The starting design was a 113-residue nanobody modelled against a cupin type-2 domain-containing protein from an unclassified Nitrospirota bacterium. Each chain is numbered sequentially, without an antibody numbering scheme.

Target: MYRRLFNIKEILEKMPSQANRIVLFADEYTMASLWRLGPGEEIYPHQHPGSDDVWVVLKGEGEYWMEKDTSPCKLSEGMVALAPARHAHGVRNTGKESLVFVSMTAPQPADIEPVDGLANKAPKKK

Starting nanobody: DVQLQASGGGSVQAGGSLRLSCVASQNISRFLVMGWYRQVPGSQRERVALIADLSISYAGSVEGRFTISRDNAKNSIYLQMNNLKPEDSAVYYCRARLDRTYWGQGTQVTVSS

Backbone model:
Amino acid sequence: MYRRLFNIKEILEKMPSQANRIVLFADEYTMASLWRLGPGEEIYPHQHPGSDDVWVVLKGEGEYWMEKDTSPCKLSEGMVALAPARHAHGVRNTGKESLVFVSMTAPQPADIEPVDGLANKAPKKK
Amino acid sequence: DVQLQASGGGSVQAGGSLRLSCVASQNISRFLVMGWYRQVPGSQRERVALIADLSISYAGSVEGRFTISRDNAKNSIYLQMNNLKPEDSAVYYCRARLDRTYWGQGTQVTVSS
Repeated sequence: MYRRLFNIKEILEKMPSQANRIVLFADEYTMASLWRLGPGEEIYPHQHPGSDDVWVVLKGEGEYWMEKDTSPCKLSEGMVALAPARHAHGVRNTGKESLVFVSMTAPQPADIEPVDGLANKAPKKK
Repeated sequence: DVQLQASGGGSVQAGGSLRLSCVASQNISRFLVMGWYRQVPGSQRERVALIADLSISYAGSVEGRFTISRDNAKNSIYLQMNNLKPEDSAVYYCRARLDRTYWGQGTQVTVSS
């Protein structure tokens, strides 16, 4: 059974209220996940040694963190963020609504490495 | 520390069925992806089936014959293998992805003509 179409509105409705991430699909080359962060929630800075991580923001706003010692940038609905391999990235929801985005990582595997000794917090799951 | 225990292999004649099981030492709802790979001697492991929260994928050679499933209450995934062919003979490995990839020990499947 090959599911190829994913309706984000329907998936958000069914996600457990405390879940921050749900995997849409994963294959040999690409993994895609839907993220939902509540106000003040964060994805701590991390990097992928061999994969790009692309975020497409569907709703809300936050602060997108890049390399150590750089100022964070605003991330909001309609933006696409690219973290190339070995580039640090993270985000904090600075708004009052959910920050919702799709992340796509390729190629696989997209291992996670913490940046500069900061603890790499595992994302919440369903 | 993740441990995966695969079982259910064996010998069967072509056209037969087998069901593989993989039990995890942790709550499998935490894994991003789980699945089955297989390997014949001298070759790389190849994907057989993957299961994630909202999707399942199969190698083309097994689609329609194999079914992957998961049971969170039993911390397990399964591979139902129907209409087995001699070319399905391999060691089958369970795989799980969290922060990195974890592999189980293999279970041998042998399909005779």

The nanobody sat mainly along the target strand from Arg21 to Ala26. Its CDR2 followed that strand, with Leu54 and Ser55 hydrogen-bonded to the target backbone. From CDR1, Leu32 lay against the target's Arg21, Val23 and Met31, while Arg97 in CDR3 reached the backbone of the target's Ala110. Nothing was assayed, so all structures and effects on binding here are computed predictions.

## Position 52, CDR2

With p.Ala52Ile, predicted binding was much weaker than for the start. Ala52 had rested against the target's Val23, and the mutant could not be placed reliably. A branched side chain probably needed more room than this close approach allowed.

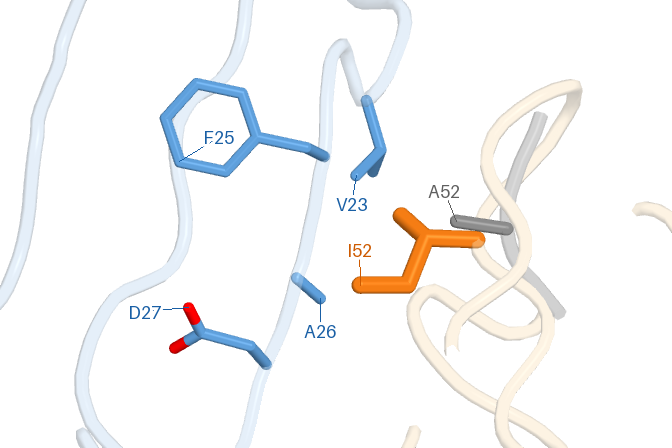
The p.Ala52Ile mutant is overlaid on the earlier pose near Val23 and Ala26, with the old side chain gray, the new one orange and target residues blue. In every panel, a dashed line is a polar contact in that particular model; some don't hold up in repeat predictions, and the text doesn't count them.

## Position 98, CDR3

The edit p.Leu98Ile left predicted affinity essentially unchanged. Neither isomer touched the target consistently, though the binder's Leu32 lost contact with the target's Met31. The start remained the running best.

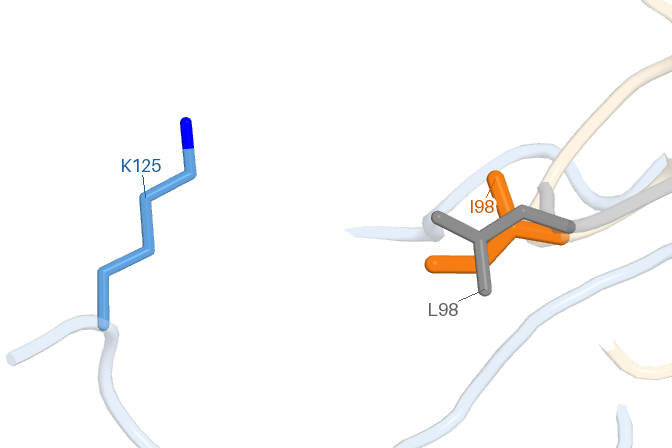
The p.Leu98Ile edit is shown with the target's Lys125.

## Position 54, CDR2

The p.Leu54Met mutant was expected to bind about as well as the start and was not kept. Like leucine, methionine nestled among the target's Phe6, Ile11, Ile22 and Leu24 and shared a backbone hydrogen bond with Val23. It also packed against Val23, while the binder's Leu32 left Met31. Either hydrophobic side chain apparently suited this patch.

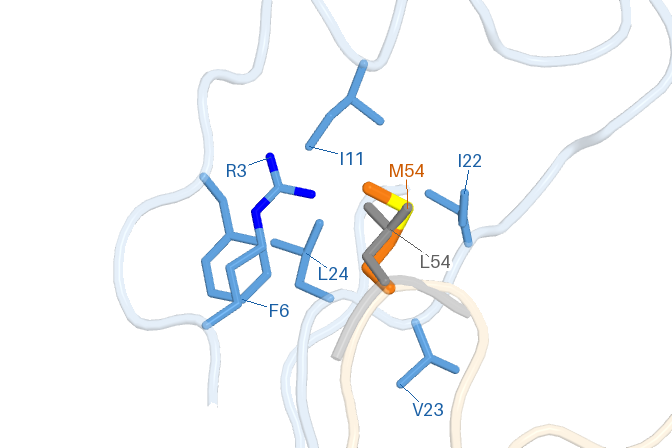
The p.Leu54Met edit is shown among the target's Phe6, Ile11, Ile22, Val23 and Leu24.

## Position 101, CDR3

After p.Thr101Asn, the modelled interaction got stronger, making this the running best. Threonine had made no lasting contact, whereas asparagine hydrogen-bonded to the backbone of the target's Ala110, replacing the binder's Arg97 there. Elsewhere, the binder's Arg47 gained a salt bridge to Asp27 and its Val33 met Val23, while its Asp53 and Leu32 let go of Val23's backbone and Met31, respectively. The benefit may have reflected this wider resettling as well as the new bond.

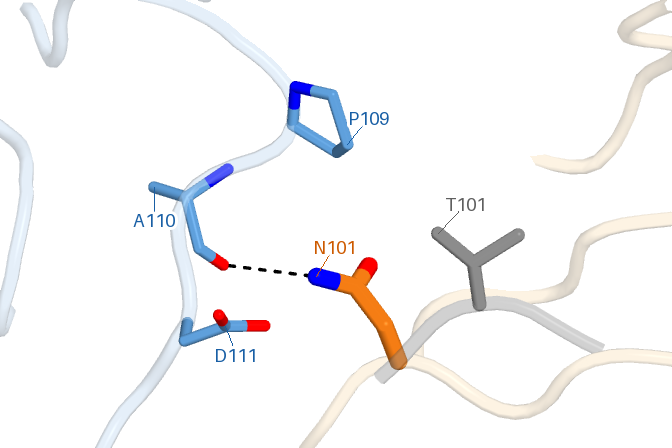
The p.Thr101Asn edit is shown beside the target's Pro109, Ala110 and Asp111.

## Position 57, CDR2

Predicted affinity fell below the running best with p.Ser57Asn. Serine had hydrogen-bonded to the backbone of the target's Ala26, but asparagine only leaned on Tyr2 and Asp27. The binder's Arg47 salt bridge and Val33 contact vanished as its earlier Asp53 and Arg97 bonds returned, suggesting a slide toward the starting arrangement.

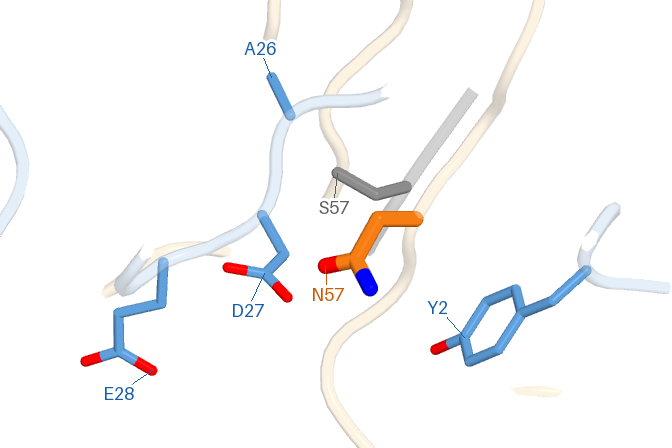
The p.Ser57Asn edit is shown with the target's Tyr2, Ala26 and Asp27.

## Position 97, CDR3

The p.Arg97Lys mutant was expected to be a weaker binder. Arginine had touched the target's Ile112 while lying near the similarly charged Arg21. Lysine stayed positive, meeting Met31 and hydrogen-bonding to the Ala110 backbone. These contacts did not explain the decline.

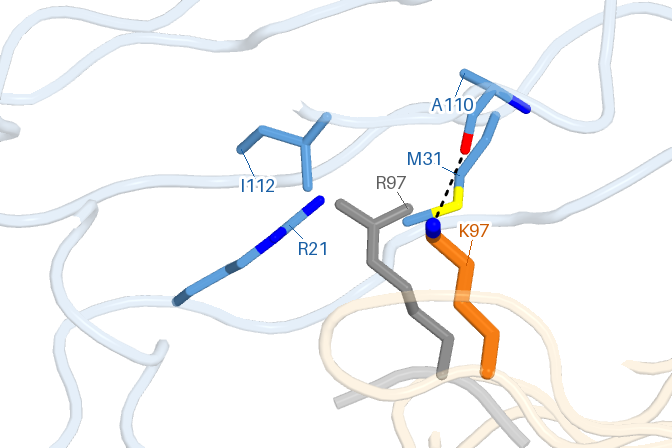
The p.Arg97Lys edit is shown with the target's Arg21, Met31, Ala110 and Ile112.

## Position 97, CDR3

With p.Arg97Trp, predicted binding was weaker. Tryptophan removed the positive charge and lay against the target's Arg21 and Met31, but the binder's Asn101 lost its bond to Ala110. The bulky ring may have displaced that part of CDR3.

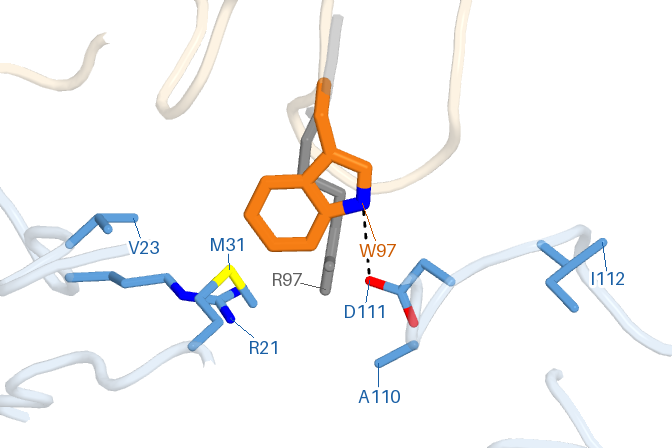
The p.Arg97Trp edit is shown with the target's Arg21, Met31 and Ala110.

## Position 50, CDR2

The edit p.Leu50Ile lowered predicted affinity. Both isomers sat against the target's Ala26 and Asp27, so the contacts offered no explanation. Branching nearer the backbone may have fitted less comfortably.

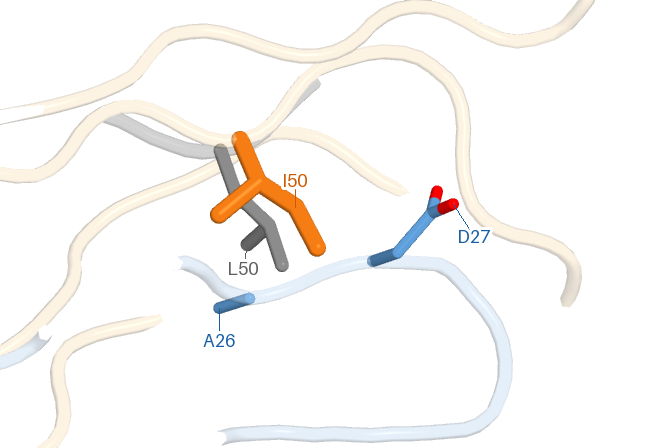
The p.Leu50Ile edit is shown against the target's Ala26 and Asp27.

## Position 57, CDR2

The modelled interaction got weaker with p.Ser57Gln. Glutamine touched only the target's Tyr2, giving up serine's bond to Ala26. As with asparagine, the binder's Arg47 salt bridge disappeared and starting contacts returned. Both amides were probably too long to substitute for the small hydroxyl.

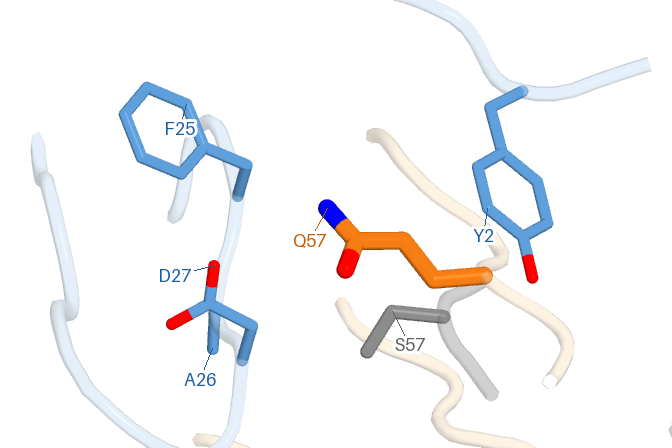
The p.Ser57Gln edit is shown with the target's Tyr2, Ala26 and Asp27.

## Position 99, CDR3

For p.Asp99Met, predicted binding was weaker. Both side chains merely grazed the target's Ile112, and the binder's Leu32 picked up a contact with Lys125. Neither observation accounted for the loss.

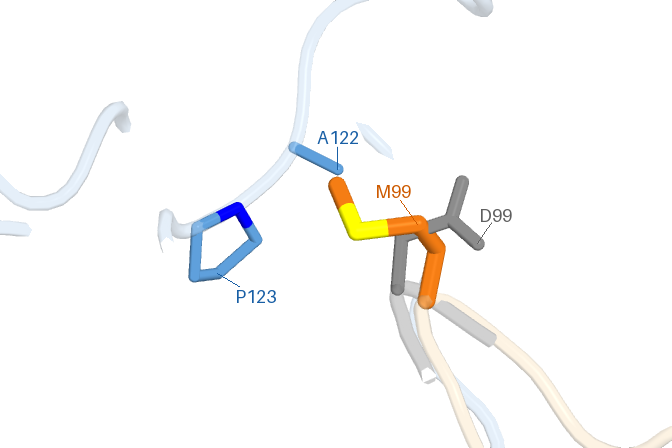
The p.Asp99Met edit is shown near the target's Ala122 and Pro123.

## Position 55, CDR2

The p.Ser55Trp mutant was expected to be a far weaker binder. Serine had hydrogen-bonded to the backbone of the target's Leu24 and touched Phe25. Tryptophan yielded no dependable binding arrangement, probably because its rings could not fit so near the strand.

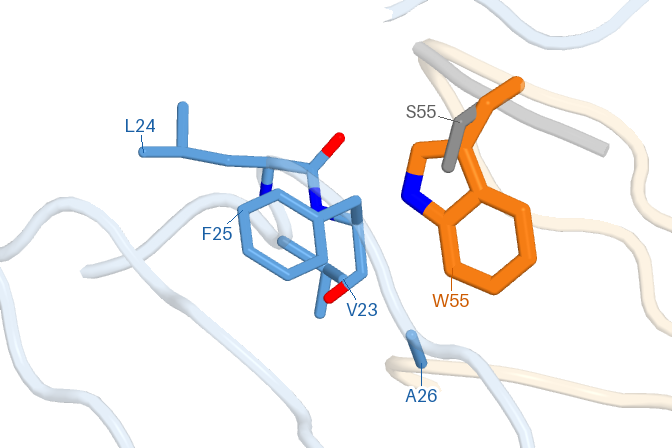
The p.Ser55Trp edit is shown beside the target's Leu24 and Phe25.

## Position 97, CDR3

Predicted affinity was higher with p.Arg97Leu, which joined Asn101 in the running best. Leucine traded the target's Ile112 for Met31, and the binder's framework Tyr37 gained contact with Pro109. Lysine and tryptophan had also reached Met31, so the likelier advantage was removing positive charge near Arg21 without adding bulk.

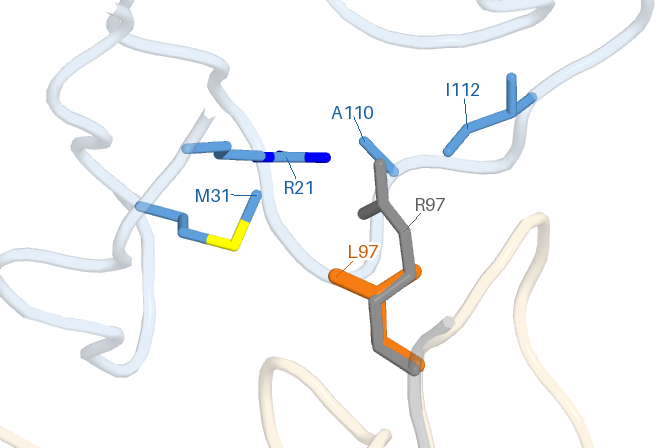
The p.Arg97Leu edit is shown with the target's Arg21, Met31 and Ile112.

## Position 101, CDR3

With the reversion p.Asn101Thr, predicted binding became much weaker. Asparagine had been hydrogen-bonding to the target's Asp111 and the Ala110 backbone, and without it the model found no convincing placement. Threonine may have been tolerated at the start because the binder's Arg97 then held Ala110, which a leucine side chain could not do.

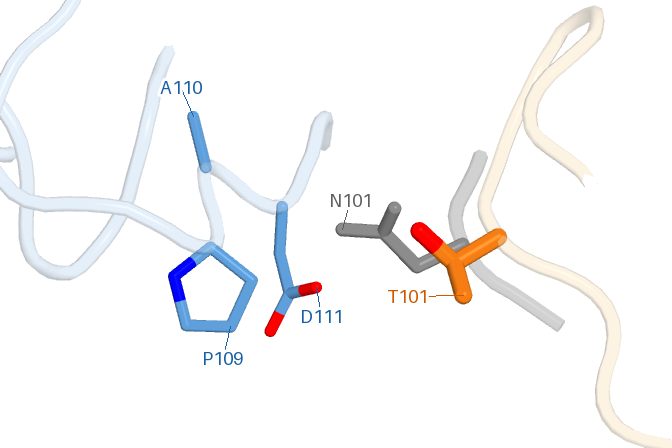
The p.Asn101Thr edit is shown beside the target's Ala110 and Asp111.

## Position 58, CDR2

The edit p.Tyr58Ser sharply lowered predicted affinity. The binder's tyrosine had lain against the target's Tyr2 and shared a backbone hydrogen bond with it, whereas serine hardly reached it. A broad side chain seemed necessary to hold this N-terminal segment.

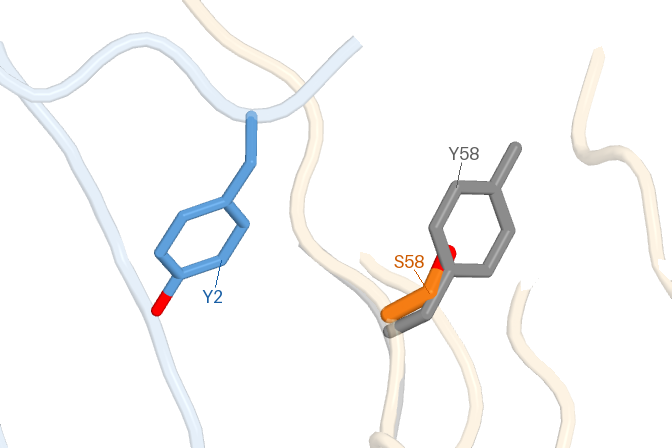
The p.Tyr58Ser edit is shown with the target's Tyr2.

## Position 58, CDR2

The p.Tyr58Trp mutant was expected to be a stronger binder and became the running best. Tryptophan preserved the interactions with the target's Tyr2 and extended to Met1, while the binder's Arg47 and Ser57 also engaged Tyr2. The larger aromatic surface probably secured the N-terminus more fully.

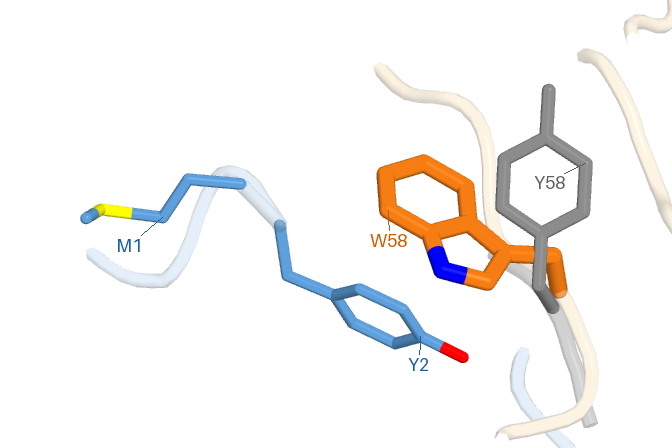
The p.Tyr58Trp edit is shown with the target's Met1 and Tyr2.

## Position 54, CDR2

After p.Leu54Asp, the modelled interaction got far weaker. Leucine had sat among the target's Ile11, Ile22 and Leu24, with a backbone hydrogen bond to Arg3. No reliable complex emerged with aspartate, plausibly because burying a carboxylate among nonpolar groups is costly.

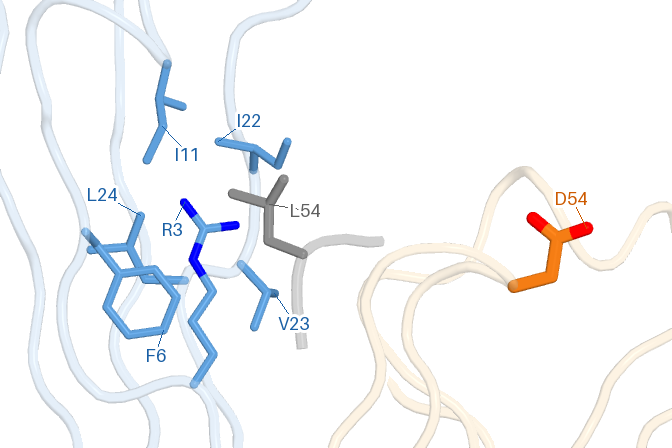
The p.Leu54Asp mutant is overlaid on the earlier pose near the target's Ile11, Ile22 and Leu24.

## Position 54, CDR2

Predicted affinity was much lower with p.Leu54Lys. Leucine's hydrophobic contacts gave way to an uncertain placement. Since similarly long methionine had been tolerated earlier, charge of either sign was the likely problem.

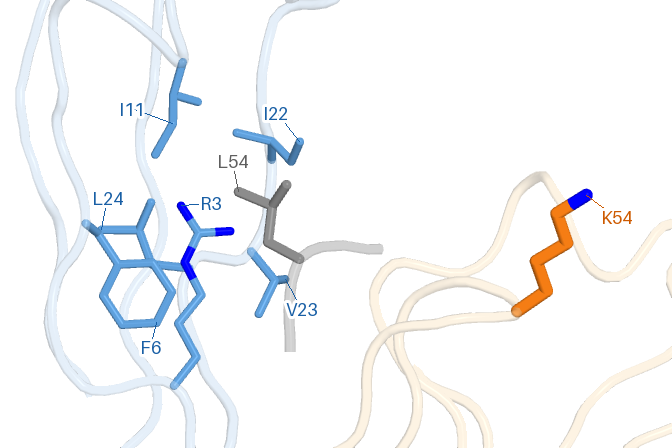
The p.Leu54Lys mutant is overlaid on the earlier pose near the target's Ile11, Ile22 and Leu24.

## Position 32, CDR1

With p.Leu32Phe, predicted binding was far weaker. Phenylalanine retained the target's Arg21 and Val23 and added Met31 and Trp35, and the binder's Arg30 and Asp53 formed hydrogen bonds to the target. However, the binder's Val33 left Val23 and its Trp103 left Pro109. The ring may have levered the nanobody out of a better overall fit.

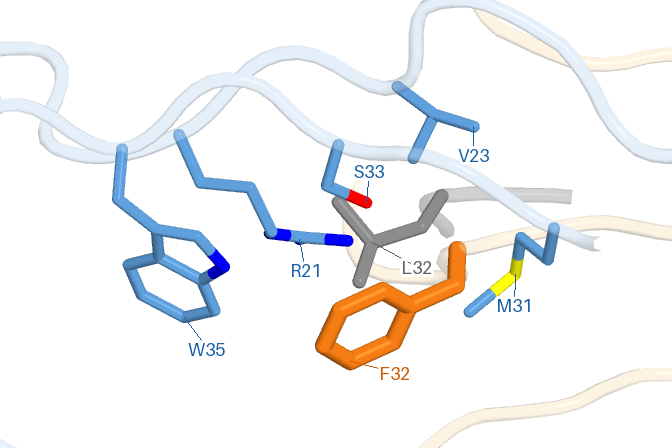
The p.Leu32Phe edit is shown with the target's Arg21, Val23, Met31 and Trp35.

## Position 101, CDR3

The p.Asn101Gln mutant was expected to be a much weaker binder. Asparagine had bonded to the backbone of the target's Ala110, but glutamine left the model unsure of the complex. Its extra methylene probably put the same amide in the wrong place.

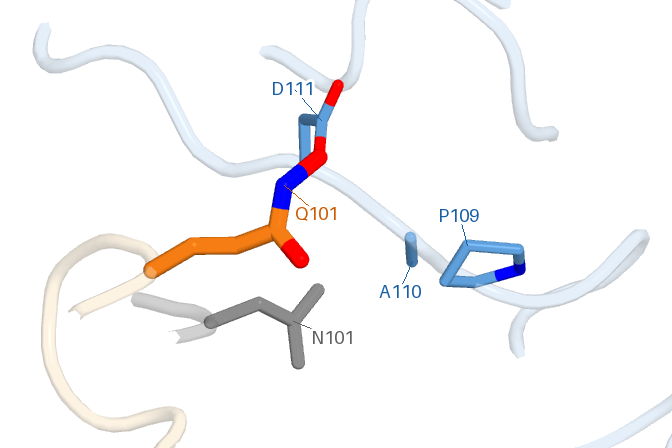
The p.Asn101Gln edit is shown beside the target's Pro109, Ala110 and Asp111.

## The final design and the target's preferences

The best design overall carried p.Tyr58Trp/p.Arg97Leu/p.Thr101Asn. Its interface was modelled with confidence, and its predicted binding was far stronger than the start's.

Final nanobody: DVQLQASGGGSVQAGGSLRLSCVASQNISRFLVMGWYRQVPGSQRERVALIADLSISWAGSVEGRFTISRDNAKNSIYLQMNNLKPEDSAVYYCRALLDRNYWGQGTQVTVSS

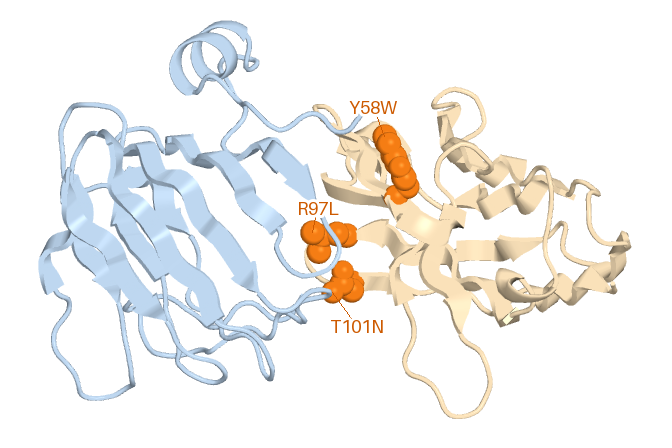
The final complex is shown with the target pale blue, the binder pale orange and side chains that differ from the start as orange spheres.

Along the target strand, the predictions favored small binder residues, Ala52, Ser55 and Ser57, with the serines bonding to the Leu24 and Ala26 backbone. They favored leucine or methionine at binder position 54 for the hydrophobic patch around Ile11, Ile22 and Leu24, and leucine at 32 and 50.

Beyond the strand, they favored a large aromatic at binder position 58 against Met1 and Tyr2, a medium-sized nonpolar residue at 97 against Met31, and asparagine at 101 for the Ala110 backbone. The binder's framework also contributed, with Arg47 pairing with Asp27 and Glu28, and Tyr37 and Trp103 meeting Pro109, though none was edited.

The predictions argued against extra bulk at binder positions 32, 52, 55 and 57, charge at 54, a positive or very large residue at 97, a small residue at 58, and even close substitutes for Asn101.